Interviewer: The target is a sugar phosphate isomerase/epimerase from Sphingobacteriaceae, and the binder is a 65-residue minibinder. Here are both chains.
Target sequence: MRHTGQEHGLHSTPRQGKSWQDRTYSSINAISMEMKLILKGMITLAAVFFTSAGSIAQQLFRPELGVCASMKDTDLVARHGFLFIQPTVSEYLKPNDPVDSLKLTKSLPVYACNVFLPGSLKAVGPEADHDGILSHSANVFAHAQKTGVGIVVFGSGGSRRVPEGYDRQEAIEQFTSLAGKMAKLAASYGVVICLENLNSGETNLFNTVEEAYGIAKRVNHPNFKLLVDIYHMLKEHESPQRIVEAGREFVYHVDIAEKENRTAPGVAGDDFRPYLRALRKIGYTGKIALECRFDDMAIELPVAMKELTLQLETL
Starting binder sequence: MVKLDPDGYETKESGEQILEALEKGEISEEKARDLLSIYLDAAFLPDISDIAEKVIEKIEEILSS

Predicted starting complex, target first:
Amino acid sequence: MRHTGQEHGLHSTPRQGKSWQDRTYSSINAISMEMKLILKGMITLAAVFFTSAGSIAQQLFRPELGVCASMKDTDLVARHGFLFIQPTVSEYLKPNDPVDSLKLTKSLPVYACNVFLPGSLKAVGPEADHDGILSHSANVFAHAQKTGVGIVVFGSGGSRRVPEGYDRQEAIEQFTSLAGKMAKLAASYGVVICLENLNSGETNLFNTVEEAYGIAKRVNHPNFKLLVDIYHMLKEHESPQRIVEAGREFVYHVDIAEKENRTAPGVAGDDFRPYLRALRKIGYTGKIALECRFDDMAIELPVAMKELTLQLETL
Amino acid sequence: MVKLDPDGYETKESGEQILEALEKGEISEEKARDLLSIYLDAAFLPDISDIAEKVIEKIEEILSS
């Protein structure tokens, strides 16, 4: 069933250069030599099958790569071999516009959309507006269903920031209750909400994969999963072991960028392989999106494709 | 004084208003961080990233003075 792409040539060399008469005169010694040659050929071919089969198994971990970008960059992203684009909810899903105004992409799939909630819709705190969030969510999910977007990324650090002086445990209870309701709603549209870990410079709630996993596990709904953002893990000095602990059931999408300046892979030379090995270890079958500050996307995209491909090939 | 778009999503213009209000002392560093958080979500967009960095730099300047 698995494709190899390799030729498994049975290189049987019938030694047709000898006449029947020579073979007859060559008696037992000549026959023994021909049997040794045939056996060596069979052993070599078996070793090639073994090596090819093992190589194929090692290559099964090749997540599709995409780019977080504006839809205006779709052709550039596709030109450099990326397989999906990941715009914002506001740009692509337009939750406050009529569904009939949406323009479907044909050139590159939109696998996920970033920035689920505007900062004005508070999920936690004394200004929490769960009814407003659920109304907004219904629009987002209906538009996601119409356009074929299966994932909405719950970064939205402003929406989930715990205000100074507000009880943190109460905020967690508010968030958990809301997440359960949103997940049920998302399920009716075939959409998965992916909660993103965000470093402490961006928000104060769920700054690690460990914390985000704790909430996703508590919500315990198939439509409420994790986006693991490796950039934010790097900024928090978070161990790749937290990906292993969350596991394949919860790690549903992945974003990546380099630590210091959020550059594309290859610009600063960051080594992501500890995190990529953690994804392989859990049997991750999803995709990886570049969520980066691009100075020159036309230059940096081919560099990033080459660098990530190399790192994935050398796990 | 800071006007996000009607839905509270980020724009370059609203980010410039955050920076201006912060520079004039019309909003606190804490308020500026709260308003900034949605901009950081969309930092892969060049215009949004540029204005978010300017706001962050101004916050750091205020805290260090």
How does the starting design sit?

Designer: Mostly through its middle helix and the loops on either side. In the first loop, binder Tyr9 nestles among target Ser90, Val115, Leu117, Pro118 and His136, with hydrogen bonds to His136 and the backbone of Phe116. Along the middle helix, Asp34 forms a salt bridge with Lys122, Asp41 hydrogen-bonds to the backbone of Ser156 and Gly157, and Phe44 sits against Cys68, Ala69, Thr88, Asn114 and Glu291. On the last helix, Glu53 pairs with Arg293. All of this is computed, not measured: a structure prediction model supplies the poses, and each mutant's effect comes from comparing how well it rates the interfaces.

Interviewer: The first mutant is Asp41→Tyr + Ala42→Met. What is at stake?

Designer: Asp41 also touches Val115 and Ser156, and lies near the like-charged Glu202. Ala42 only grazes Thr88 and Val115. The pair is predicted to bind far worse, so the baseline stays. The model settles on no reliable pose, leaving no new contacts to read. Two larger side chains may simply be too bulky here.

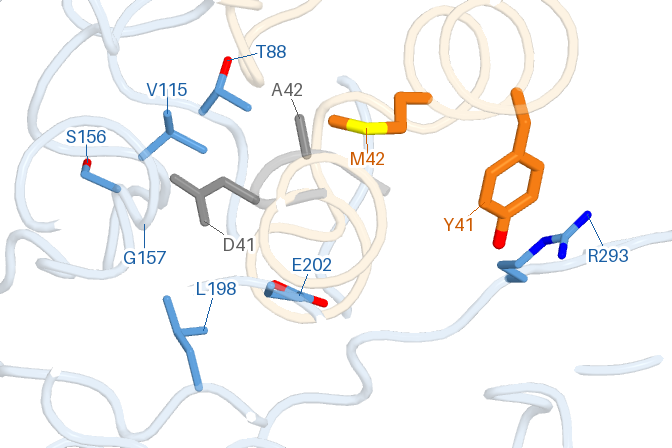
Asp41→Tyr + Ala42→Met laid onto the earlier pose near target Val115, Ser156, Gly157 and Glu202, with old side chains gray, new ones orange and target residues blue. Only one of the repeated predictions is pictured each time, with dashes for its possible hydrogen bonds; a bond that most other predictions lack is treated as absent in the text.

Interviewer: Next, Gly8→Val + Tyr9→Ile + Asp34→Trp.

Designer: Gly8 lightly meets Pro118, Gly119 and Ser120; Tyr9 and Asp34 make the contacts I described. The calculation strongly disfavors the triple mutant, and the baseline holds. Again there is no trustworthy pose. Isoleucine lacks tyrosine's ring and hydroxyl, and tryptophan lacks the charge that pairs with Lys122, so either loss could contribute.

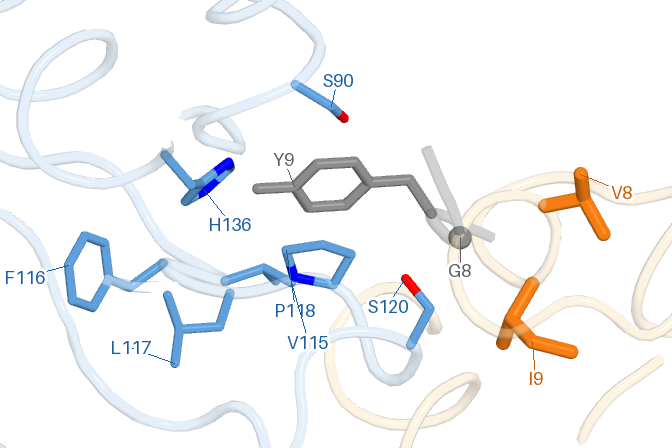
Tyr9→Ile and Gly8→Val laid onto the earlier pose, beside target Ser90, Phe116, Leu117, Pro118 and His136.

Interviewer: What about Glu10→Lys + Asp41→Asn? The second removes a charge near Glu202.

Designer: It does, while keeping a polar side chain of similar size. Glu10, in the first loop, has only slight contact with Thr88, Ser90 and Val115. Even so, the mutant is predicted to be severely damaging, and the baseline is unchanged. With no dependable pose, the contacts can't say which mutation matters more.

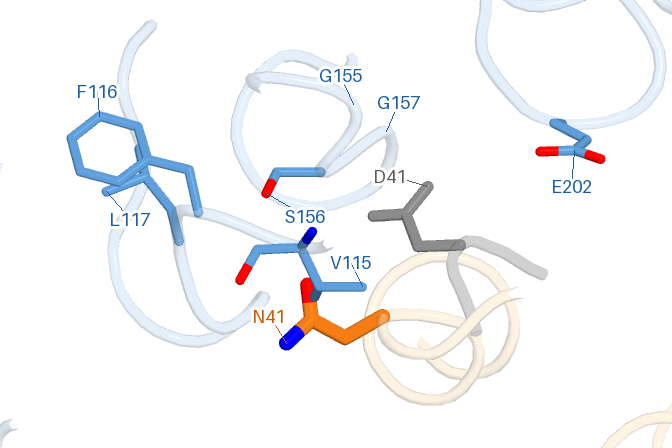
Asp41→Asn laid onto the earlier pose, near target Ser156, Gly157 and Glu202.

Interviewer: Now Glu53→Asp + Ser64→Glu, both on the last helix.

Designer: Glu53 holds the salt bridge to Arg293, while Ser64, near the chain's end, has no lasting contact with the target. This mutant outperforms the baseline in silico and becomes the new one. Asp53 keeps the Arg293 salt bridge, and Glu64 still touches nothing consistently. The listed contacts are the same, so they don't explain the gain.

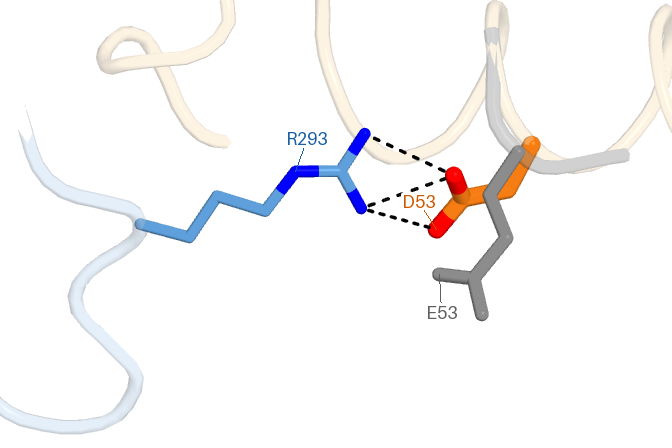
Glu53→Asp facing target Arg293.

Interviewer: On that new baseline, Asp7→Thr + Phe44→Val.

Designer: Asp7's backbone hydrogen-bonds to Ser120, and Phe44 fills the spot by Cys68, Ala69, Thr88, Asn114 and Glu291. Binding is predicted to be far worse, so the mutant is dropped. No pose is reliable enough to interpret. Valine is smaller and not aromatic, which may leave that spot underfilled, though the threonine could matter too.

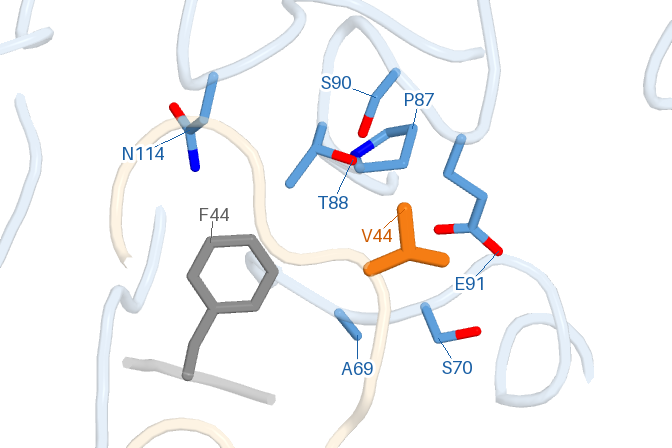
Phe44→Val laid onto the earlier pose, near target Ala69, Thr88, Glu91 and Asn114.

Interviewer: Then Glu16→Lys + Ile48→Leu + Asp53→Glu, which puts the original residue back at 53.

Designer: Glu16, on the first helix, and Ile48, in the loop before the last helix, both lack steady target contacts; Asp53 pairs with Arg293. The mutant underperforms in silico, and the baseline remains. Glu53 still makes its salt bridge, and Ala43 gains contact with Arg262. Nothing in these contacts accounts for the drop.

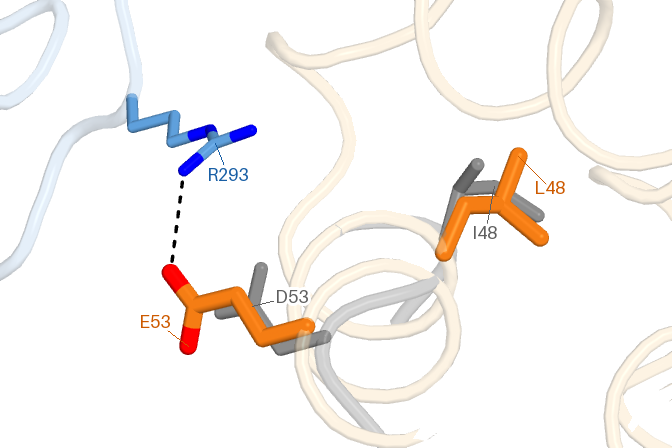
Asp53→Glu, with its salt-bridge partner Arg293 on the target, and Ile48→Leu.

Interviewer: Ile38→Phe + Phe44→Tyr keeps things greasy or aromatic.

Designer: Ile38, on the middle helix, rests against Val115 and Pro118, and Phe44 is where it was. The calculation disfavors this mutant, so it isn't kept. Phe38 meets Thr88 and Val115. Tyr44 gains a hydrogen bond to Asn114 but leaves Ala69 and Thr88. The pose shifts, bringing binder Arg33 against target Arg161; that like-charge contact may be part of the cost.

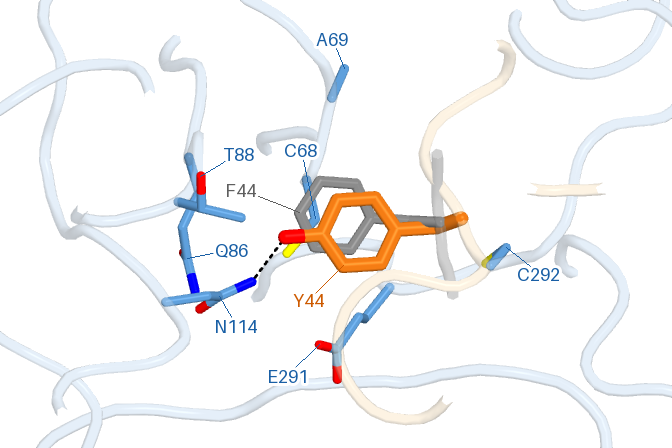
Phe44→Tyr near target Cys68, Ala69, Thr88, Asn114 and Glu291.

Interviewer: Next, Arg33→Ala + Leu40→Ser + Leu45→Met.

Designer: Arg33 has no stable target contact, Leu40 lies against Glu202, and Leu45, just past the middle helix, touches Ser70. Together the mutations are predicted to be highly damaging, and the baseline stands. The pose isn't dependable, so I can't assign the loss to any one of them.

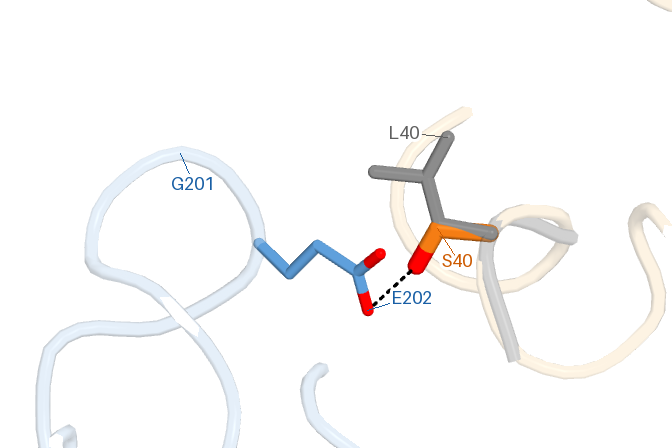
Leu40→Ser near target Gly201 and Glu202.

Interviewer: Lys24→Ala + Ile38→Ser + Leu40→Ala trims three side chains at once.

Designer: Lys24, on the first helix, doesn't engage the target; Ile38 touches Val115 and Pro118, and Leu40 touches Glu202. This mutant is predicted to bind far better and is the new baseline. Ser38 makes only light contact with Gly119, Lys122 and Gly158, while Ala40 stays on Glu202. The pose shifts: Pro6 and Asp7 reach Asn96, Asp7 hydrogen-bonds to its backbone, and Phe44 moves off Cys68, Ala69 and Thr88. Perhaps the smaller side chains make room for this, but the three aren't tested separately.

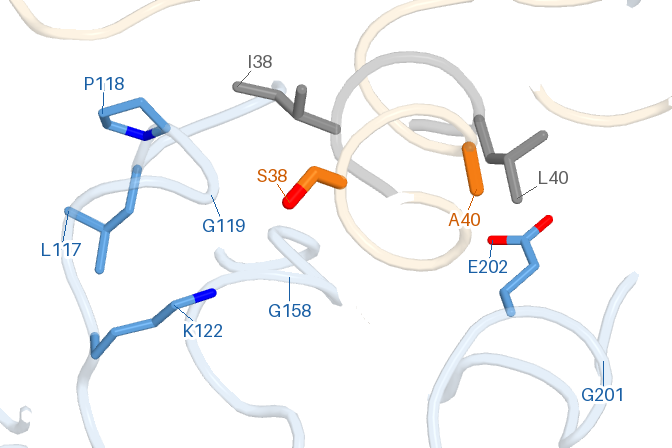
Ile38→Ser and Leu40→Ala near target Pro118, Lys122, Gly158 and Glu202.

Interviewer: From there, Tyr9→His + Pro46→Gln + Ser49→Asp.

Designer: Tyr9 keeps its pocket and now also hydrogen-bonds to the backbone of Val115. Pro46 sits on Glu91, and Ser49 brushes Arg293. The mutant is strongly disfavored by the calculation, and the baseline stays. No firm pose emerges. Histidine is aromatic but smaller and more polar than tyrosine, so it may fill the pocket less well.

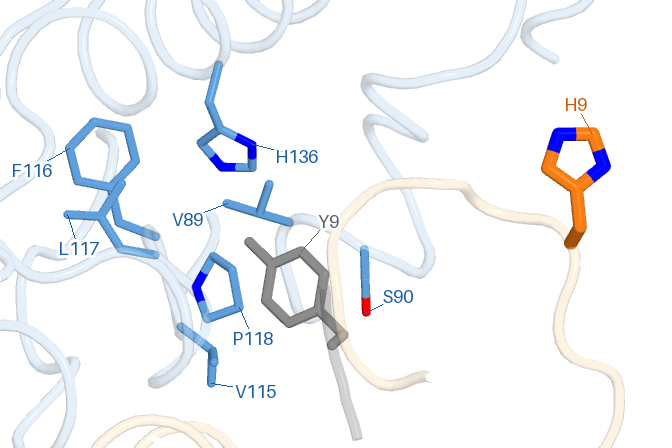
Tyr9→His laid onto the earlier pose, near target Ser90, Val115, Leu117, Pro118 and His136.

Interviewer: Arg33→Tyr + Ser37→Asp + Phe44→Asn?

Designer: Arg33 just reaches Arg161. Ser37 shares a backbone hydrogen bond with Gly158, lies against Arg161, and uses its side chain to bond to the backbone of Glu202. Phe44 now rests on Arg262, Glu291 and Arg293. In silico, the mutant underperforms by a wide margin and is set aside. The pose is unreliable, but asparagine gives up phenylalanine's greasy ring, a plausible part of the loss.

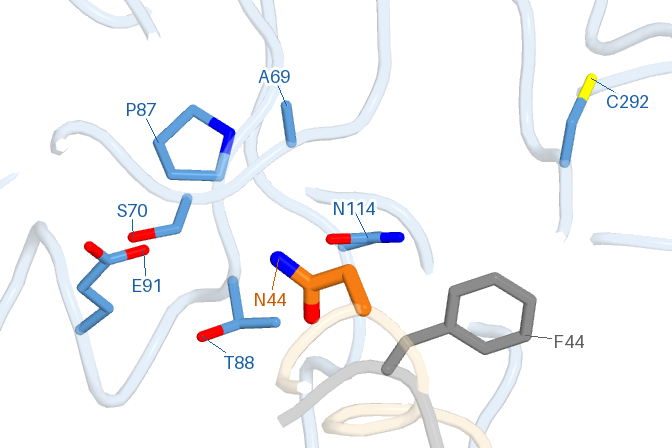
Phe44→Asn laid onto the earlier pose, near target Ala69, Thr88, Glu91 and Asn114.

Interviewer: Now Glu10→Gln + Glu30→Asn.

Designer: Glu10 only skims Gly119. Glu30, early on the middle helix, forms a salt bridge with Arg161 and hydrogen-bonds to the backbone of Glu164, despite that residue's like charge. Much worse binding is predicted, and the baseline is retained. Here the pose is readable: Asn30 touches nothing steadily, and Gln10 just meets Val115. Asp34 picks up Arg161 instead, which doesn't rescue the mutant. Losing the negative charge at 30 likely hurts.

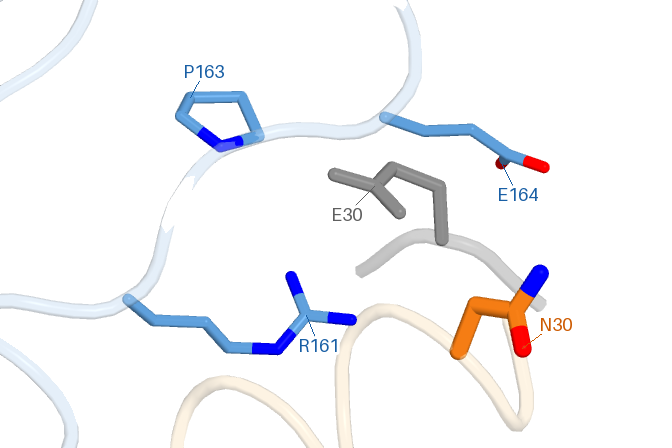
Glu30→Asn near target Arg161, Pro163 and Glu164.

Interviewer: Asp7→Phe + Arg33→Asn?

Designer: Asp7 touches Pro95 and Asn96 and hydrogen-bonds to the latter's backbone; Arg33 has its faint contact with Arg161. The mutant is predicted to be damaging, though less drastically than the last one, and isn't carried forward. Phe7 turns to Leu121, and Asn33 touches nothing lasting. The Gly8 backbone bond to Ser120 also disappears. Phenylalanine's side chain can't replace aspartate's hydrogen bond, which may explain some of the loss.

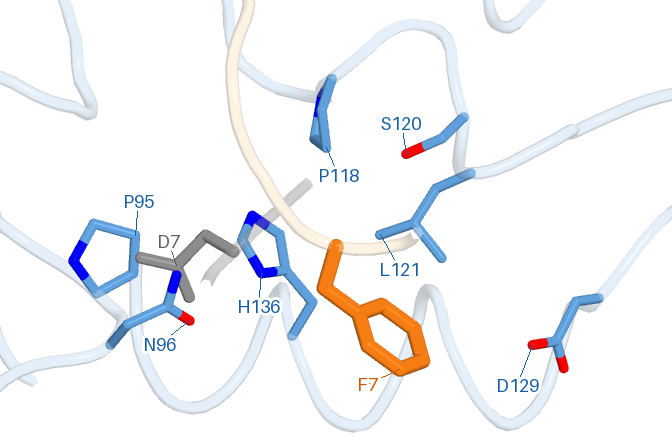
Asp7→Phe near target Pro95, Asn96, Ser120 and Leu121.

Interviewer: Asp34→Ile + Ser37→Asn + Asp47→Asn.

Designer: Asp34 pairs with Lys122, Ser37 has the contacts just described, and Asp47, in the loop before the last helix, pairs with Lys72. The model rates this mutant far below the baseline, which stays in place. It offers no solid pose. Two negative charges facing lysines are gone, a likely contributor.

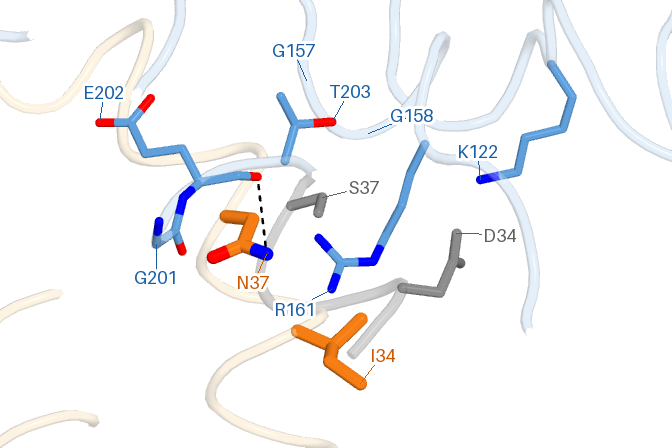
Ser37→Asn and Asp34→Ile near target Lys122, Gly158, Arg161 and Glu202.

Interviewer: And Glu30→Val + Ser38→Val?

Designer: Glu30 has its Arg161 and Glu164 contacts, and Ser38 its light ones. The mutant is predicted to be badly damaging, so the baseline is kept. Val30 has no steady partner, Val38 only brushes Gly158, and the shifted pose loses the backbone bond between Ser37 and Gly158. Valine can't form the salt bridge to Arg161, which probably matters.

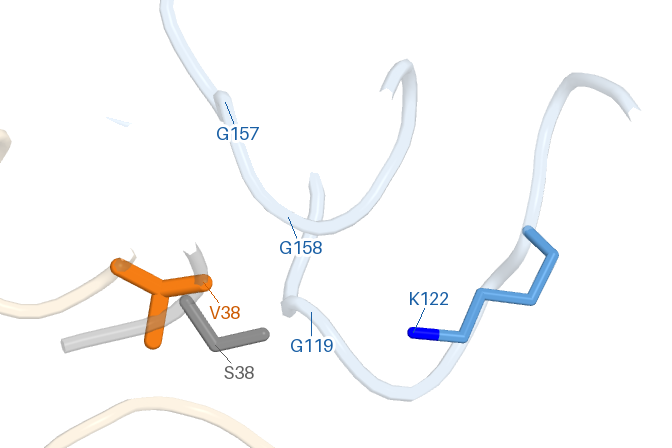
Ser38→Val near target Gly119, Lys122, Gly157 and Gly158.

Interviewer: Which design stands at the end?

Designer: The one carrying Lys24→Ala + Ile38→Ser + Leu40→Ala on top of Glu53→Asp + Ser64→Glu. It is predicted to bind far better than the starting design.
Final binder sequence: MVKLDPDGYETKESGEQILEALEAGEISEEKARDLLSSYADAAFLPDISDIADKVIEKIEEILES

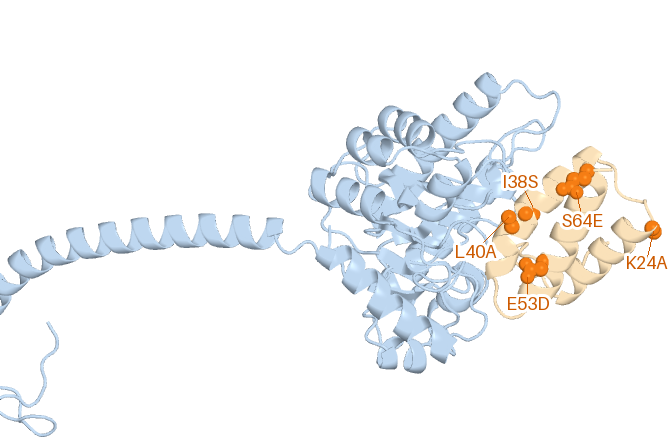
The whole final complex, target pale blue and binder pale orange, with side chains that differ from the start as orange spheres.

Interviewer: So what does this target want from a binder?

Designer: The predictions favor a tyrosine at 9 for the pocket around Pro118 and His136, and a phenylalanine at 44. They favor negative charges facing the target's basic residues: Glu30 to Arg161, Asp34 to Lys122, Asp47 to Lys72, and Asp53 to Arg293. Asp7 and Asp41 suit exposed target backbone, and Ser37 fits closely beside Gly158 and Glu202. At 38 and 40, small residues do well in the best combination, though serine at 40 fails in a different one. What to avoid is swapping out those charged or aromatic anchors, or adding bulk at 38 or 41. Most mutations are tested in groups, so these are leads about positions, not proof for any single change.